Interviewer: The binder covers a patch of strands and loops, rich in aromatic residues and arginines, on a DUF1905 domain-containing protein. It is an antibody Fv, numbered sequentially along each chain, and its residues carry the label VH or VL.

Target: MITEFDARLWVWDPERRDSWMFATLPEDLAEDIRALAGPRRGFGSSRVRVGIGATRWSTSVFPDRTRGYLLPVKRAVRRAEGLRPGDVATVSLELLEL

Starting design: VH: EVQLQESGAELMKPGASVKISCKATGYTSTGSNSEWIKQRPGHSLEWIGEINPDYGYTYYNEKVKGKVTFTADASSNTAYMQLSSLTSEDSAVYYCARVSRGLKYWGQGTTLTVSS VL: DIELTQSPATLSVTPGDSVSLSCRASQSVIFELHWYQQKSHESPRLLIKYLLMKVSGIPSRFSGSGSGTDFTLSINSVETEDFGVYFCQQTYGGSTTFGGGTKLDIK

Designer: All structures here are predicted, and changes in binding are computed from them, not measured. Each round is compared with the reference, the best design so far.

Interviewer: Do VL I30G, M53F, G93S and T96Y hurt predicted binding?

Designer: Yes, badly. In the reference, VL I30 rests against target T59, VL M53 meets target W12, F62 and D64, and the VL G93 backbone hydrogen-bonds to target R41. The variant cannot be placed reliably, so the cause is unclear.

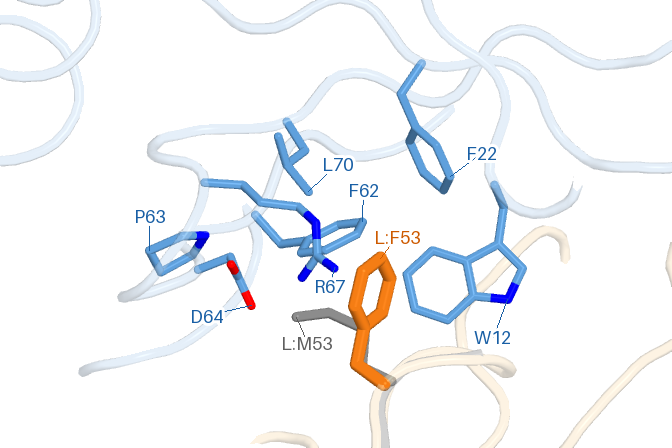
VL M53F, old side chain gray and new orange, with target residues including W12, F22 and F62 in blue. The close-ups each come from a single predicted structure, whose polar contacts are dashed; some don't hold up in repeat predictions, and the text doesn't count them.

Interviewer: Is VH G31D with VL G94R and S95P expected to increase affinity?

Designer: No; a large decrease is expected. VL G94 only grazes target R41, and the other two positions lack steady contacts. With the variant's pose uncertain, contacts don't explain this.

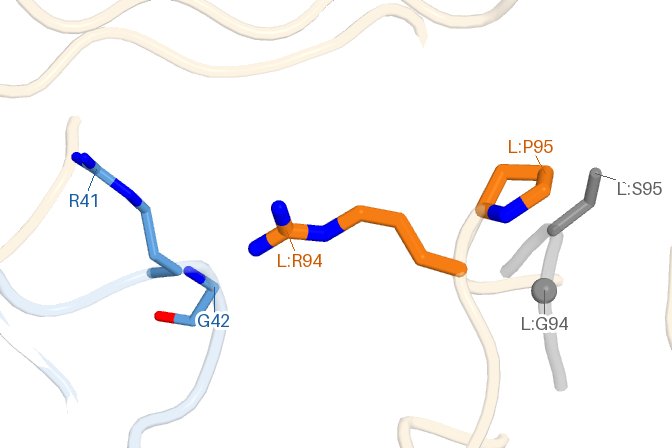
VL G94R and S95P beside target R41 and G42.

Interviewer: Do VL I30E, F31L and M53F disrupt the modelled association?

Designer: No, they are predicted to promote it, and this becomes the reference. VL E30 forms a salt bridge with target R47 and a hydrogen bond to T59, although VL Y92 stops packing against that arginine. VL L31 keeps the contacts with target W20, F22, F62 and P72. VL F53 adds target F22, R67 and L70 to methionine's partners. Charge pairing and fuller packing may both contribute.

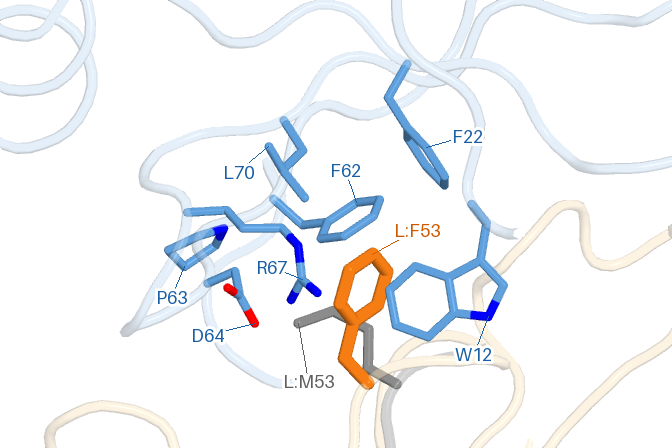
VL M53F among target W12, F22, F62, R67 and L70.

Interviewer: Does the VL F53I, S56Y and T91I variant retain less predicted affinity than the reference?

Designer: Yes, far less, with no dependable pose. It gives up the broadly packed VL F53 ring and enlarges VL T91, which sits against target R41 and G42. Lost packing or crowding could be responsible.

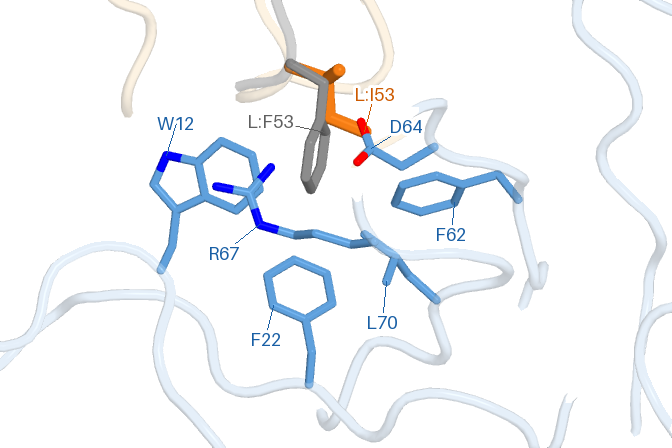
VL F53I with target W12, F22, F62 and L70.

Interviewer: Is the binder improved by VL K49L, T91V and G93Q?

Designer: It appears not; predicted binding worsens sharply. The original residues line one target loop, with VL K49 against its F43, VL T91 against G42 and VL G93 brushing R41. That fit may be disturbed, but no trustworthy pose shows how.

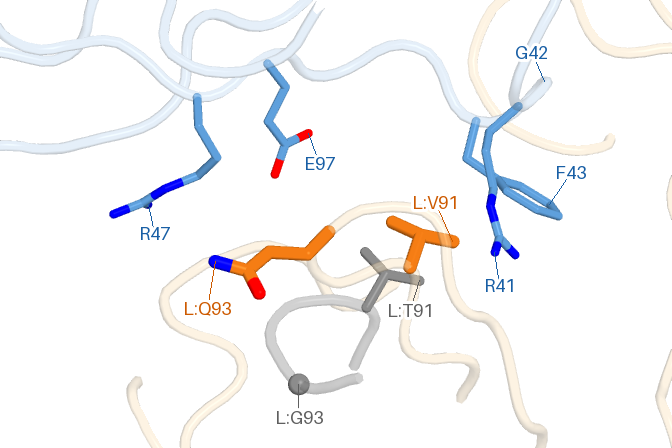
VL T91V and G93Q near target R41, G42, F43 and R47.

Interviewer: True or false: VH Y57G and V99S with VL L31G would favor binding in the model.

Designer: False; they strongly disfavor predicted binding, and the placement is uncertain. VH V99 touches target F43, and VL L31 nestles among target W20, F22, F62 and P72. Serine and glycine probably sacrifice that hydrophobic packing.

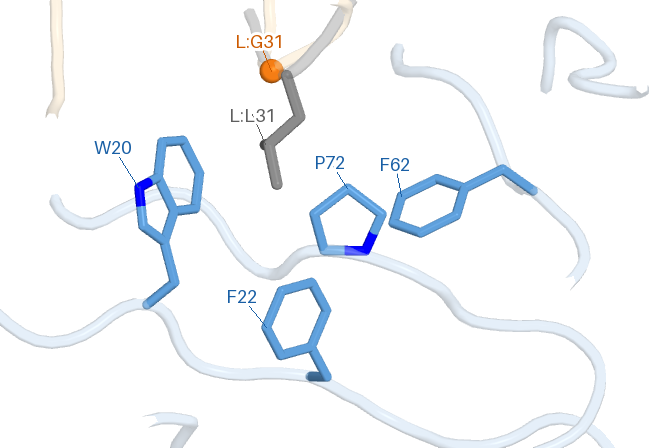
VL L31G, laid onto the reference pose, with target W20, F22, F62 and P72.

Interviewer: Do VL Y50F and L52P hurt predicted binding?

Designer: Yes, they do. VL F50 keeps the ring's packing but, lacking the hydroxyl, loses hydrogen bonds to the target backbone at F43, G44 and S45, and to the S45 side chain. VL P52 keeps target W12 but loses W20 and F22. Either loss could outweigh the new contacts of VH E50 and Y59 with target R41.

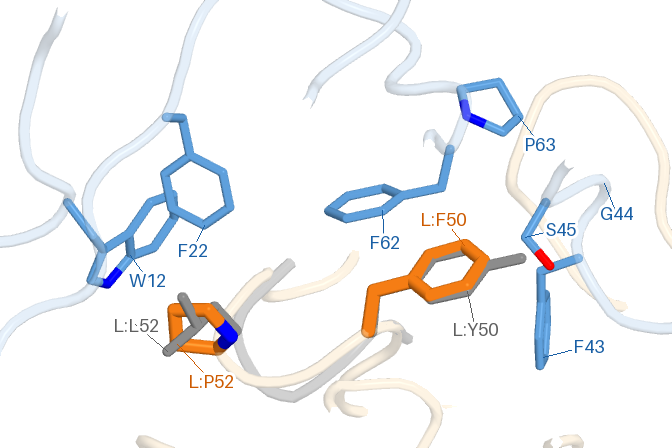
VL Y50F and L52P with target W12, F22, F43, G44 and S45.

Interviewer: Are VL Y92F, S95P and T96Y expected to increase affinity?

Designer: No; a decrease is expected. VL F92 loses a backbone hydrogen bond to target R41 and only skims R47. VL P95 makes no steady contact, while VL Y96 gains packing against target G42. These mixed changes give no clear cause.

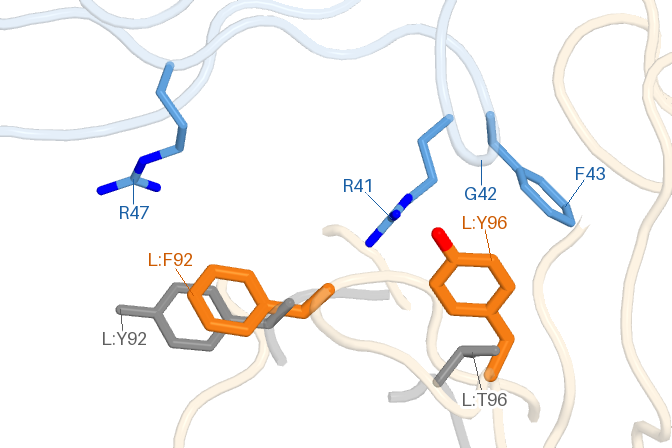
VL Y92F and T96Y near target R41, G42 and R47.

Interviewer: Does VH G31D with VL E32D, G94R and T96Y disrupt the modelled association?

Designer: No, predicted association is promoted, and all four carry forward. The shorter VL D32 keeps a hydrogen bond to target S60, loses one to S45, and takes over the target R47 salt bridge from VL E30. The other three positions, previously without steady contacts, engage the target loop: VH D31 bonds backbone to backbone with its R40, the VL R94 backbone bonds to R41 despite their like charges, and VL Y96 bonds to R41 and G42. VH E50 also pairs with target R41. This wider grip plausibly explains the gain.

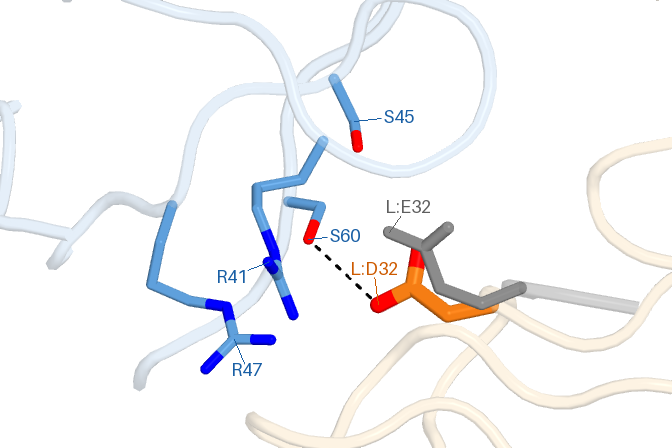
VL E32D with target R41, S45, R47 and S60.

Interviewer: Does the VH T30K and VL Y96F variant retain less predicted affinity?

Designer: No, it holds more in the model and becomes the reference. VL F96 gives up tyrosine's hydrogen bonds but lies against target R41 and G42, suggesting that the ring suffices. VH position 30 has no steady contact before or after, yet neither substitution is tested alone.

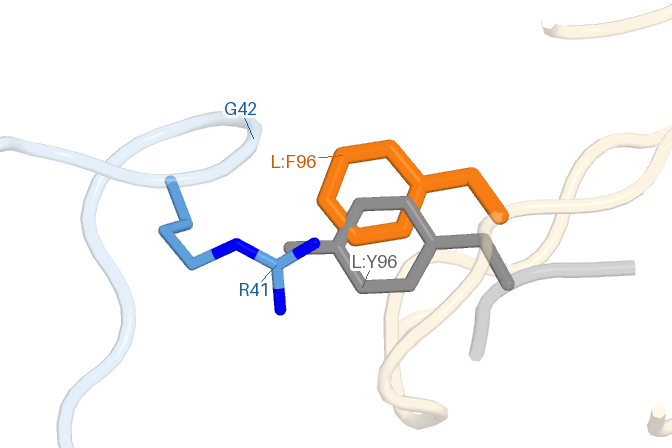
VL Y96F beside target R41 and G42.

Interviewer: Is the binder improved by VL Y50Q, Y92W and G93W?

Designer: It appears not; computed binding is much worse, and no convincing pose emerges. The VL Y50 ring, packed against target F43, S45 and F62, is gone. The tryptophans may also crowd target R47, where VL Y92 rests in the reference.

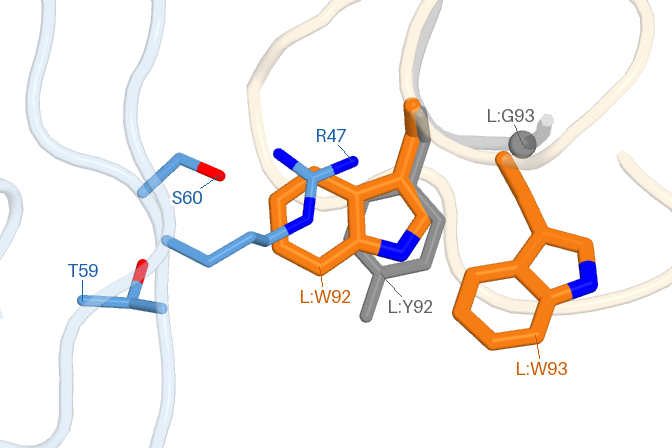
VL Y92W and G93W, laid onto the reference pose, with target R47, T59 and S60.

Interviewer: True or false: VH N33G with VL D32F, F53P and F96Y would favor modelled binding.

Designer: False; predicted binding falls steeply. The substitutions remove side chains that hold the target: VH N33 on its R40 backbone, VL D32 on S45, S60 and R47, and VL F53 on the aromatic patch. Any could matter, as the new arrangement is unresolved.

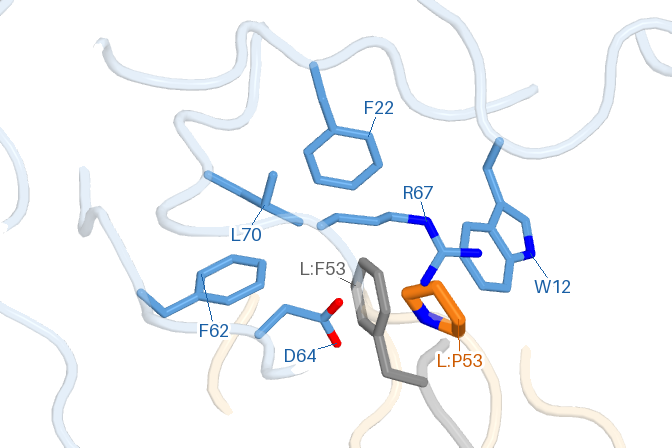
VL F53P, laid onto the reference pose, with target W12, F22 and F62.

Interviewer: Do VH Y55K and L103E with VL K49R and L52F hurt predicted binding?

Designer: Yes, they hurt it. VH K55 loses tyrosine's packing against target G38 and P39, while VH position 103 still lacks steady contact. VL F52 keeps leucine's partners. VL R49 gains a salt bridge to target D64, but VL D32 loses its own to target R47. The losses apparently dominate.

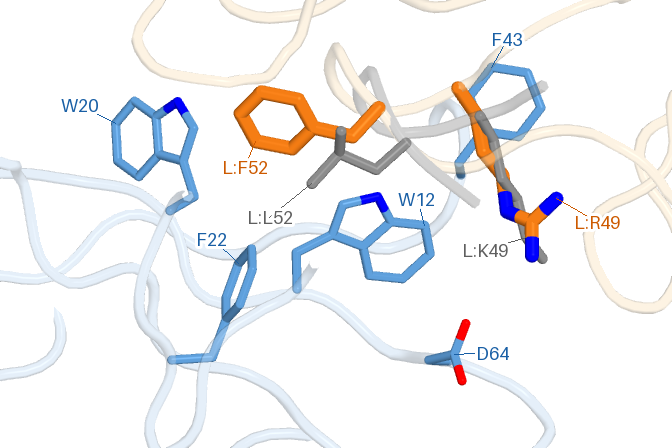
VL L52F and K49R with target W12, W20, F22, F43 and D64.

Interviewer: Are VL L51A and F53M expected to increase affinity?

Designer: No; a large drop is expected. VL A51 no longer reaches target W20, and VL M53 loses target F22, R67 and L70. The salt bridges from VL E30 to target K74 and VL D32 to target R47 also vanish, so thinner packing may loosen the wider interface.

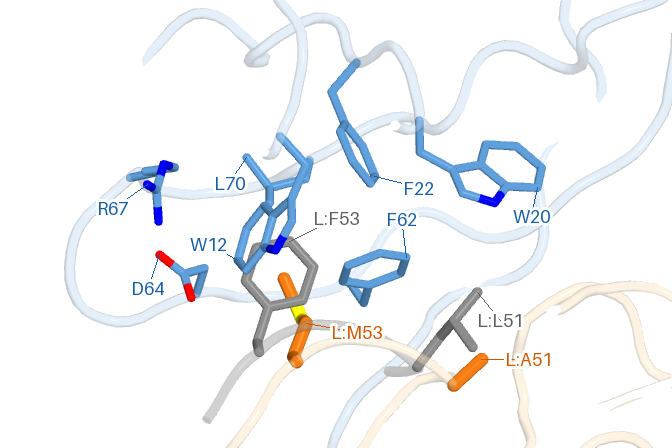
VL F53M and L51A with target W12, W20, F22, R67 and L70.

Interviewer: Do VL E30D and Y50A disrupt the modelled association?

Designer: Yes, severely, leaving no reliable pose. Alanine cannot supply the packing and hydrogen bonds of VL Y50 at target F43 and S45, and the shorter VL D30 may fall short of target K74.

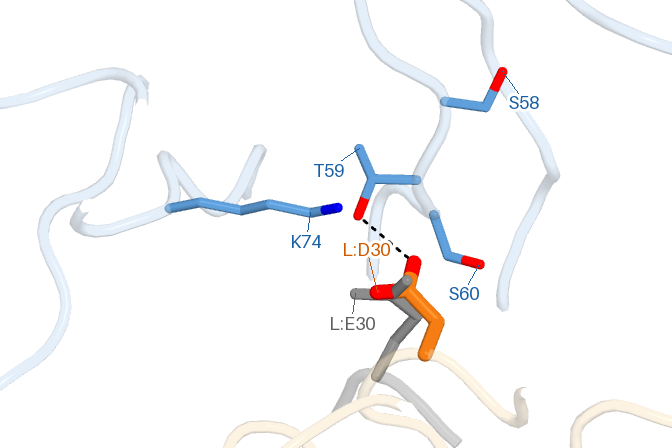
VL E30D near target S58, T59, S60 and K74.

Interviewer: Does the variant with VH V99F, VL L31V and VL F96Q retain less predicted affinity?

Designer: Yes, much less. VH F99 extends from target F43 to G44 and P63, but VL V31 loses target F22, and VL Q96 leaves target R41 and barely reaches G42. Salt bridges form to target R40 and D64, while those to R41 and R47 break. The new contacts seem a poor trade.

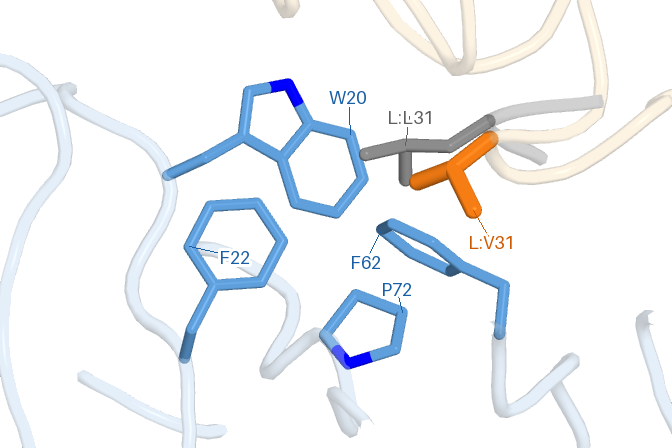
VL L31V with target W20, F22, F62 and P72.

Interviewer: Which design is best overall?

Designer: The one from round ten, predicted to bind far better than the start. It carries VH T30K and G31D, with VL I30E, F31L, E32D, M53F, G94R and T96F.

Its sequence: VH: EVQLQESGAELMKPGASVKISCKATGYTSKDSNSEWIKQRPGHSLEWIGEINPDYGYTYYNEKVKGKVTFTADASSNTAYMQLSSLTSEDSAVYYCARVSRGLKYWGQGTTLTVSS VL: DIELTQSPATLSVTPGDSVSLSCRASQSVELDLHWYQQKSHESPRLLIKYLLFKVSGIPSRFSGSGSGTDFTLSINSVETEDFGVYFCQQTYGRSFTFGGGTKLDIK

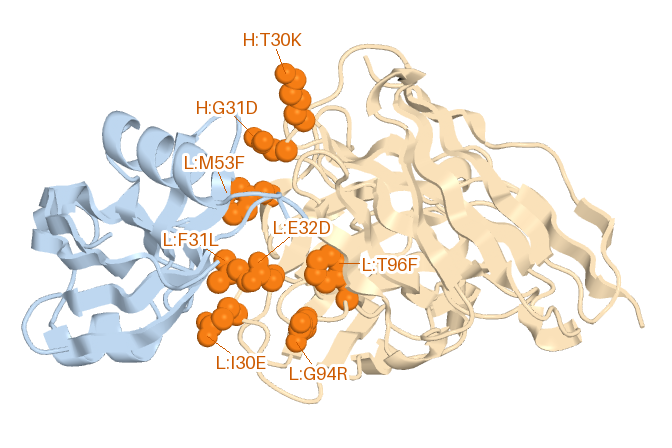
The final complex, target pale blue and binder pale orange, with side chains that differ from the start as orange spheres.

Interviewer: What does this target want from a binder?

Designer: Since substitutions come in groups, individual preferences are inferences. The predictions favor hydrophobic cover over target W12, W20, F22 and F62, from leucines at VL 31, 51 and 52 and phenylalanine at VL 53. Along the target loop from G38 to S45, they favor rings at VH Y55 and VL F96, and both ring and hydroxyl at VL Y50. Acidic VL E30, VL D32 and VH E50 complement target K74, R47 and R41, respectively. They also favor avoiding smaller side chains or proline over the aromatic patch, added bulk at VL 91 to 93, and new contacts that cost the salt bridges to target R41 and R47.